# Tuning a nanobody against a phage head-tail adapter protein

The starting design is a 118-residue nanobody that lays its three binding loops (CDRs) and some framework across the strands and loops of a phage head-tail adapter protein from Paenibacillus.

Target sequence: MLHFMQQSCTIRRLKVTWDEYNSPTSEEWITLGKVRSRWRRKQFQALGPDANGAKHQVRERYRLYLPLWADIQAGDLVYAQHDPEPFEVSASCRIGTSHKEVEVERVRSL

Starting nanobody: EVQLQASGGGLVQPGGSLRLSCAASGIISIIHVMSWYRQAPGKQREVVATITLLGTPNYQDSVEGRFTISRDMAKNTVYLQMNSLKPEDTAVYFCNAVTLTLEPEHYWGQGTQVTVSS

Predicted structure:
């Protein structure tokens, strides 16, 4: 099953820490681990200059294929291999017989 | 350099409303998370609300249902609509922006005072 998933990705999740009175004290983005993945581009959309007018921004959407055991949920961040700019998981979409599929999206500067 | 400019604080009576805004400028990379924190006198700074790039919000229990965080990606601006304000909401409110390109980096704005008193 993992043979067509040729690249690893890293998954990071927000963990909010609360004190004993249920008051949140910090936000941490914890690394859940690396998993094998396959990426299928769904959309690449130019958005024009950023808010400062200096650099062009693009929106990218991919369908991401992961092993069934991958721990992933909406709101998680996914880093493609060798790419420091993460994607956000937009929603848990589909669990197949041999894999999971999620949709991921990011906006980045060129 | 990233700069955050917060505004909208003030003095209101209990039950009143305020809307905070915070605009980010000078960004080299995409801001992945924007948040509001607050700090009351003698207390530690605490997370009030967060919002992700795709608009997923999270709230501290004490404000859920009363506060709404929102984000305008085109303006790199985060808002906090504060309704049904209580005296315990009195604090200096700070906006925070996080880039998650490899190492998490936090950027902070100047605080804006919110005072809720009769």
């Amino acid at each position: 099953m993992l043979h067509f998933m040729q690249q690893s990705c890293t998954i990071r999740r927000l963990k909010v820490t609360w004190d004993e009175y249920n008051s949140p004290t910090s936000e941490e983005w914890i690394t859940l681990g690396k998993v094998r993945s396959r990426w299928r581009r769904k959309q690449f959309q130019a958005l024009g200059p950023d808010a400062n007018g200096a650099k062009h921004q693009v929106r990218e959407r991919y369908r991401l294929y992961l092993p069934l055991w991958a721990d992933i949920q909406a709101g998680d961040l996914v880093y493609a291999q060798h790419d420091p700019e993460p994607f956000e998981v937009s929603a848990s979409c589909r669990i197949g017989t041999s894999h999971k599929e999620v949709e991921v999206e990011r906006v980045r500067s060129l | 350099e990233v700069q955050l400019q917060a505004s909208g604080g003030g003095l209101v009576q209990p039950g009143g409303s305020l809307r905070l805004s915070c605009a980010a400028s000078g960004i080299i990379s995409i801001i992945h998370v924007m948040s509001w924190y607050r700090q009351a006198p003698g207390k530690q700074r605490e997370v009030v609300a967060t919002i992700t790039l795709l608009g997923t919000p999270n709230y501290q229990d004490s404000v859920e249902g009363r506060f709404t965080i929102s984000r305008d990606m085109a303006k790199n601006t985060v808002y906090l609509q504060m309704n049904s304000l209580k005296p315990e909401d009195t604090a200096v409110y700070f906006c925070n922006a996080v880039t998650l390109t490899l190492e998490p980096e936090h950027y902070w704005g100047q605080g804006t005072q919110v005072t809720v008193s009769s």

All structures and outcomes are computed rather than measured, with each effect found by comparing the scores of predicted interfaces. Numbering is sequential along each chain, not by an antibody scheme, and residues belong to the nanobody unless marked as the target's.

In CDR1, I30 rests on target V107 and R108, H32 hydrogen-bonds to target E85, and V33 meets target W29. In CDR2, T50 lies against target E27, while T52 and the backbone of L54 hydrogen-bond to target E88. In CDR3, L100 covers target W29 and L77. Each step modifies the parent sequence, meaning the best design so far.

## Step 1: I28V and T101S

With I28V and T101S, predicted affinity falls. In the parent sequence, I28 has no steady partner and T101 only grazes target P84 and E85. Each replacement removes a single carbon, yet the variant cannot be placed reliably on the target. These sparse contacts do not explain the loss.

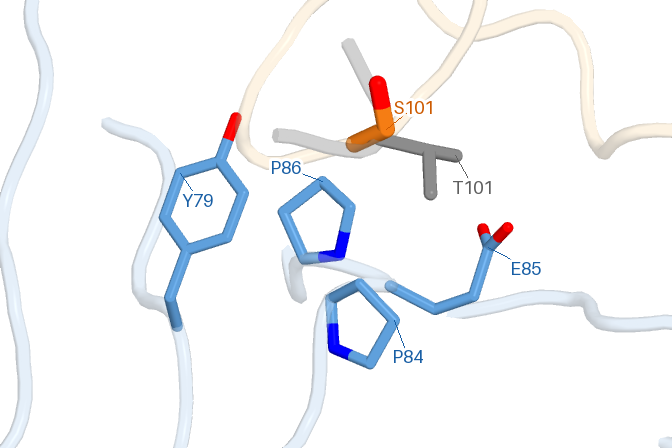
T101S is overlaid on the parent's pose, with the old side chain gray, the new one orange, and target Y79, P84, E85 and P86 blue. Each close-up shows one of several predicted models, with close polar atoms joined by dashes; only those that persist from model to model count as bonds in the text.

## Step 2: I28T and I30P

The pair I28T and I30P is predicted to be deleterious, and its binding geometry is uncertain. Of the two original residues, only I30 has steady contacts, with target V107 and R108. Proline may cover that patch poorly or distort CDR1 by restricting its backbone, although its effect is not isolated.

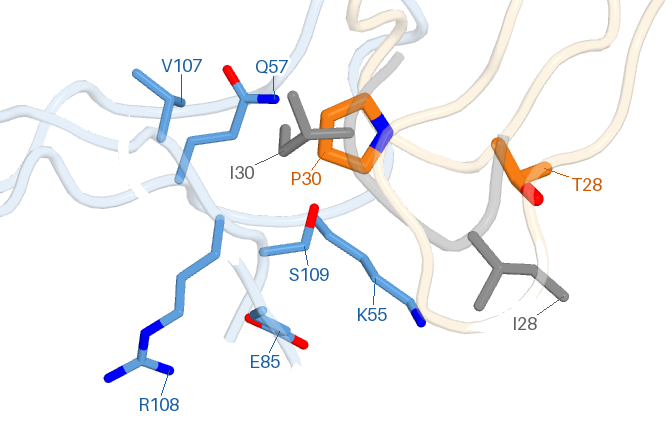
I30P and I28T are shown with target K55, Q57, E85, V107, R108 and S109.

## Step 3: H32L and T52N

Combining H32L with T52N weakens the modelled interaction. No dependable arrangement emerges, so any explanation rests on the old contacts. A leucine side chain cannot make the hydrogen bond from H32 to target E85, and asparagine, though polar, may not meet target E88 as the T52 hydroxyl does.

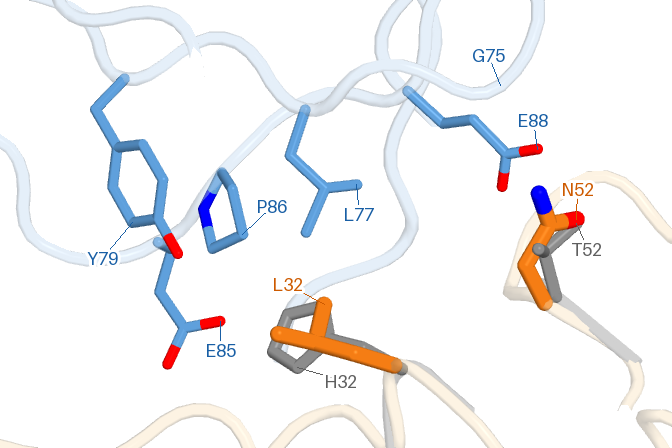
H32L and T52N are laid onto the parent's pose near target Y79, E85, P86 and E88.

## Step 4: L54Y and L100H

The variant carrying L54Y and L100H is inferior by the score, and its placement is unresolved. L54 normally lies along target E88 and E105, where a tyrosine ring may fit badly. Histidine is more polar than L100 and is plausibly a poorer match for hydrophobic target W29 and L77.

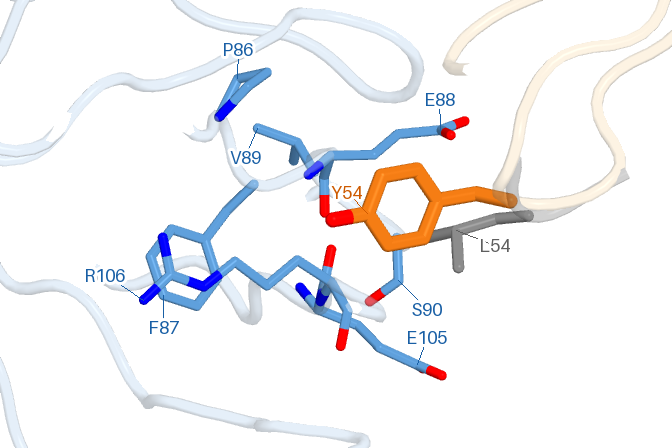
L54Y is superimposed on the parent's pose beside target E88, S90, E105 and their neighbours.

## Step 5: I28Y, I30K, T50Y and L54R

Predicted affinity falls when I28Y, I30K, T50Y and L54R are made together, and the complex is not confidently modelled. Lysine at 30 could be repelled by target R108, and tyrosine at 50 could crowd target E27. Arginine at 54 looks complementary to target E88 and E105, but any such attraction fails to rescue the combination.

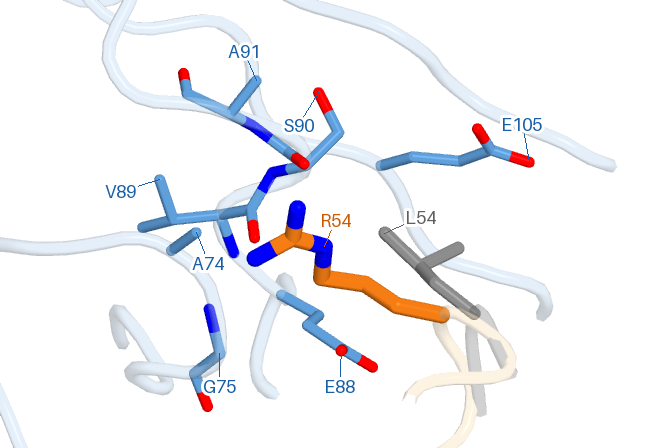
L54R appears on the parent's pose with target E88, V89, S90, A91 and E105.

## Step 6: T50I and L53I

With T50I and L53I, predicted affinity rises greatly. Where T50 lies only against target E27, I50 also reaches target L14, V16 and W18. Elsewhere, V47 gains contact with target W18, and H106 with target E27. Position 53 merely brushes target E88 and V107 both before and after.

Trading a hydroxyl-bearing side chain for a larger hydrocarbon suits a nonpolar patch, so I50 is the likelier contributor, though neither replacement is tested alone. Both enter the parent sequence.

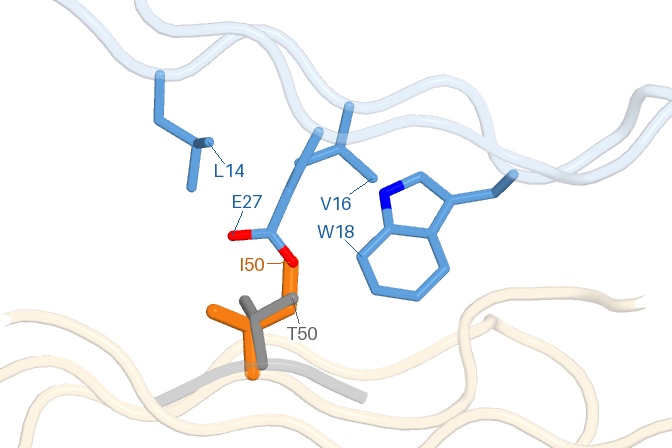
T50I is shown with target L14, V16, W18 and E27.

## Step 7: I53F and L54R

Together, I53F and L54R are predicted to be severely damaging, and they leave no trustworthy binding geometry. The backbone of L54 hydrogen-bonds to target E88, a bond that depends on close approach. Two bulkier neighbouring side chains may push this part of CDR2 away.

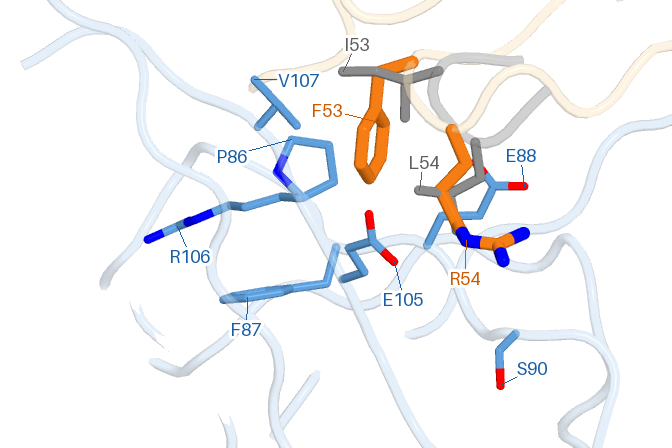
L54R and I53F are drawn with target E88, S90, E105, R106 and V107.

## Step 8: I53L and T56N

The modelled interaction gets stronger with I53L and T56N. Position 53, a marginal contact as isoleucine, now settles against target R106 and V107 and hydrogen-bonds through its backbone to target E88. N56 also bonds to that glutamate, which T56 scarcely reaches. Farther away, V47 meets target S26, and L102 forms a backbone-to-backbone hydrogen bond with target P84.

The same leucine makes little contact in the starting design, so its closer fit seems to depend on context, perhaps on the asparagine amide helping to seat CDR2. Both replacements are carried forward.

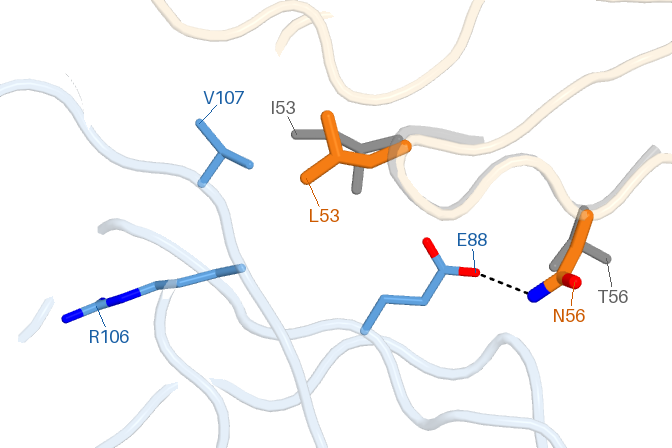
I53L and T56N appear with target E88, R106 and V107.

## Step 9: T52Y and P104Q

Introducing T52Y and P104Q gives a variant far inferior by the score, with no reliable placement. Tyrosine carries its hydroxyl much farther out than threonine and probably cannot preserve the bond to target E88. Glutamine removes the rigidity of P104, which rests against target R12. Either change could be responsible.

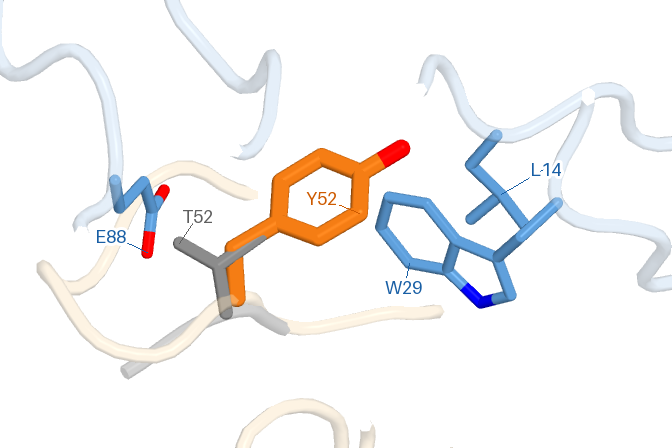
T52Y is shown with target L14, W29 and E88.

## Step 10: I28T, P57T, N58K and L102V

The set I28T, P57T, N58K and L102V is predicted to be beneficial. Whereas N58 only skims target L14, K58 lies against target L14 and W18, plausibly using the hydrocarbon stretch of its side chain. V102 preserves the backbone hydrogen bonds to target R12 and P84. Position 28 stays peripheral, and 57 still lacks a steady partner.

Y37 gains packing against target E27, P104 moves from target R12 to target W29, and M73 loses contact with target V107. The benefit cannot be assigned to one replacement, and all four join the parent sequence.

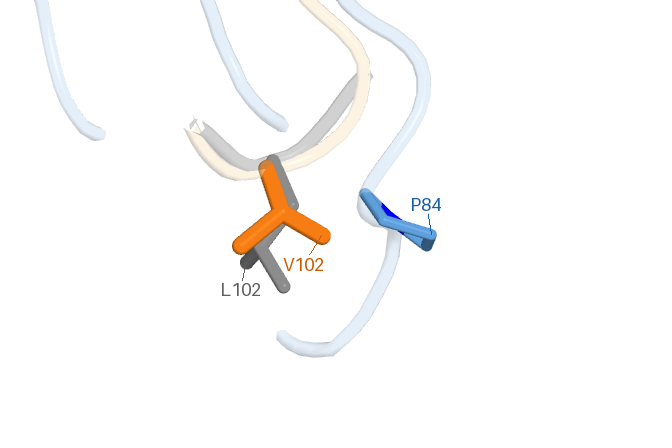
L102V is drawn beside target P84.

## Step 11: L54G and T101R

Predicted affinity falls steeply with L54G and T101R, and the nanobody's position becomes uncertain. Glycine removes the side chain that covers target E88, S90 and E105, and may loosen CDR2. T101 by now touches target P84 and hydrogen-bonds to target E85, a site for which arginine may be too long despite its favorable charge.

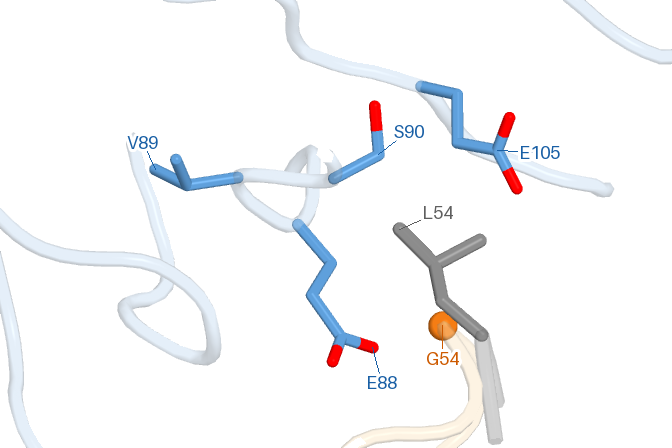
L54G is shown with target E88, V89, S90 and E105.

## Step 12: G26A, I50S, L53F and T101V

The combination G26A, I50S, L53F and T101V is predicted to be strongly deleterious. There is no convincing model of the complex, but the old contacts suggest several causes. Serine is small and polar for target L14 and V16, phenylalanine may crowd target R106 and V107, and valine lacks a hydroxyl to offer target E85. G26 has only a glancing contact with target N52.

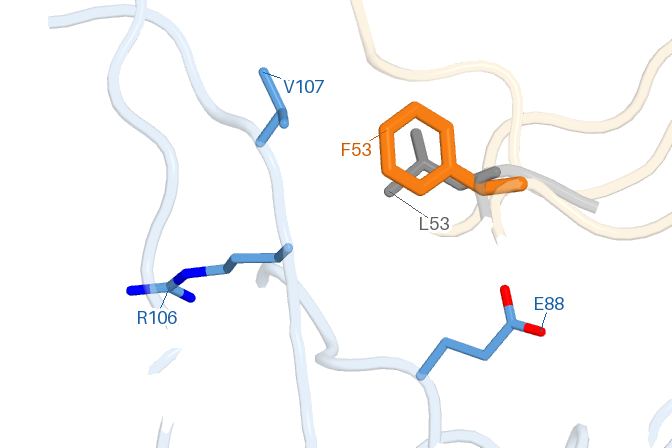
L53F appears with target E88, R106 and V107.

## Step 13: H32R, I50R, L100G and T101I

With H32R, I50R, L100G and T101I, the modelled interaction gets much weaker, and no clear binding mode remains. The replacements at 32 and 101 alter hydrogen-bond partners of target E85. Arginine at 50 would bring charge to a largely nonpolar patch, while glycine at 100 leaves no side chain for target W29 and L77. Their separate costs are unknown.

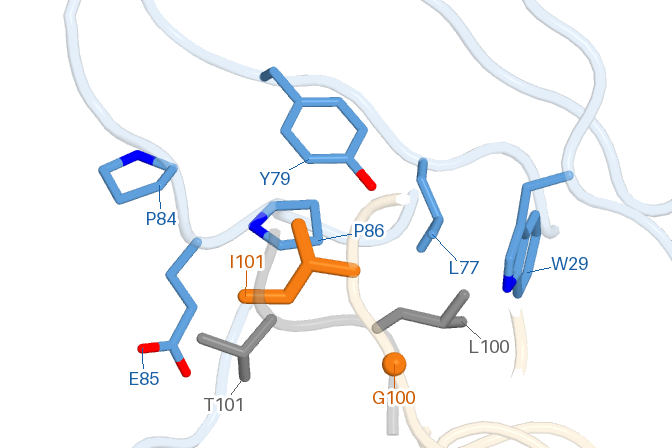
T101I and L100G are drawn with target W29, L77, Y79, P84, E85 and P86.

## Step 14: I27V and P104W

The I27V and P104W variant is far inferior by the score. Position 27 loses its backbone hydrogen bond to target N52, while W104 contacts target W29 just as proline does. Packing also disappears between I30 and target E85, H32 and target P86, and Y37 and target S26. Such scattered losses suggest a shift in how the nanobody sits, perhaps to accommodate tryptophan, although I27V may contribute.

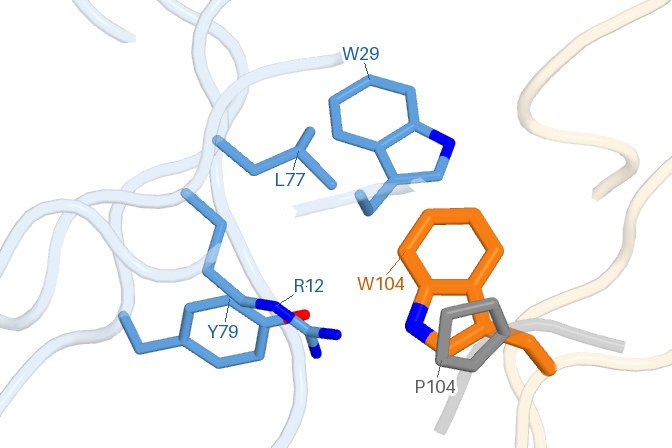
P104W is shown with target R12, W29, L77 and Y79.

## Step 15: V33I and L100V

Making V33I and L100V lowers predicted affinity. Both positions still touch target W29, and V100 still reaches target L77, but the backbone hydrogen bond to target Y79 passes from position 100 to T101. H32 loses its bond to target E85, I30 its packing there, and Y37 its packing against target S26. Redistributing bulk around the target's tryptophan may therefore disturb other contacts even when the hydrophobic partners remain.

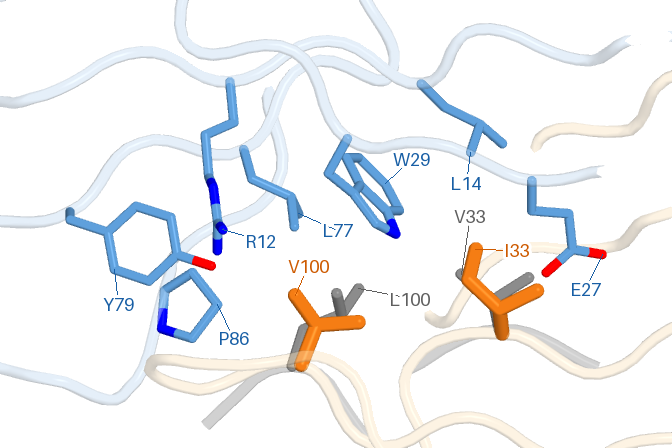
L100V and V33I appear with target W29, L77, Y79 and surrounding residues.

## Step 16: L53D, L54D, K58R and V98G

The replacements L53D, L54D, K58R and V98G are predicted to be highly damaging, and the variant has no well-defined placement. The aspartates would replace leucine packing with negative charge near target E88 and E105, making repulsion a plausible cause. Changing K58 beside target L14 and W18, or removing the light contact of V98 with target E27 and W29, may also matter.

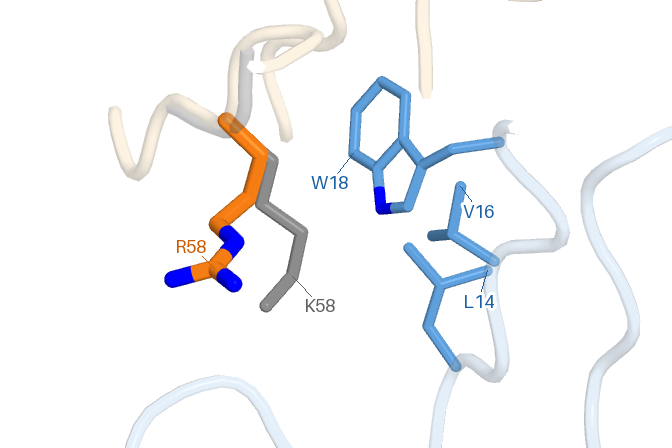
K58R is overlaid on the parent's pose with target L14, V16 and W18.

## The resulting design

The best design is the one from step 10, which is far superior to the start by the score and has a confidently predicted interface. It carries I28T, T50I, T56N, P57T, N58K and L102V, with position 53 back at its original leucine.

Final nanobody: EVQLQASGGGLVQPGGSLRLSCAASGITSIIHVMSWYRQAPGKQREVVAIITLLGNTKYQDSVEGRFTISRDMAKNTVYLQMNSLKPEDTAVYFCNAVTLTVEPEHYWGQGTQVTVSS

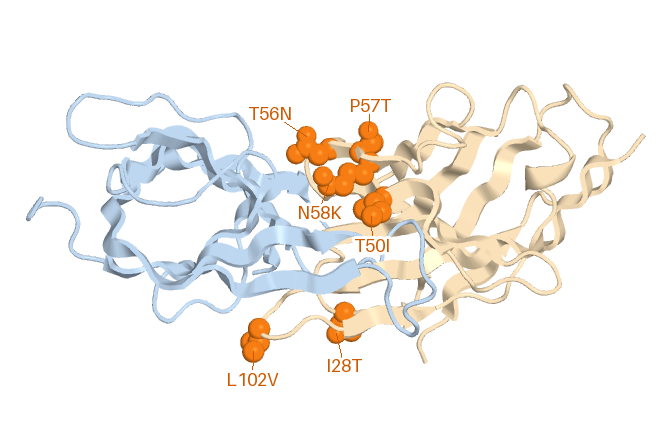
The final complex is shown with the target pale blue, the nanobody pale orange, and side chains that differ from the start as orange spheres.

## What this target wants from a binder

The predictions favor hydrocarbon against the target's nonpolar patches: isoleucine at 50, with V47 and the long side chain of K58, over target L14, V16 and W18, and V33, L100 and compact P104 around target W29. Leucines suit 53, against target R106 and V107, and 54, along target E88, S90 and E105.

They also favor modestly sized hydrogen-bond donors at the target's glutamates. T52, N56 and the L54 backbone serve target E88, H32 and T101 serve target E85, and S35 and Y37 serve target E27. Position 102 bonds through its backbone as either leucine or valine, beside a salt bridge from E103 to target R12.

The predictions disfavor combinations that put aromatic rings at 50 or 52 to 54, arginine at 50, 54 or 101, or aspartate at 53 and 54, as well as those that replace L100 or P104. Because every step changes several residues, these preferences are inferences, but they suggest that a close fit serves this surface better than added bulk or charge complementarity alone.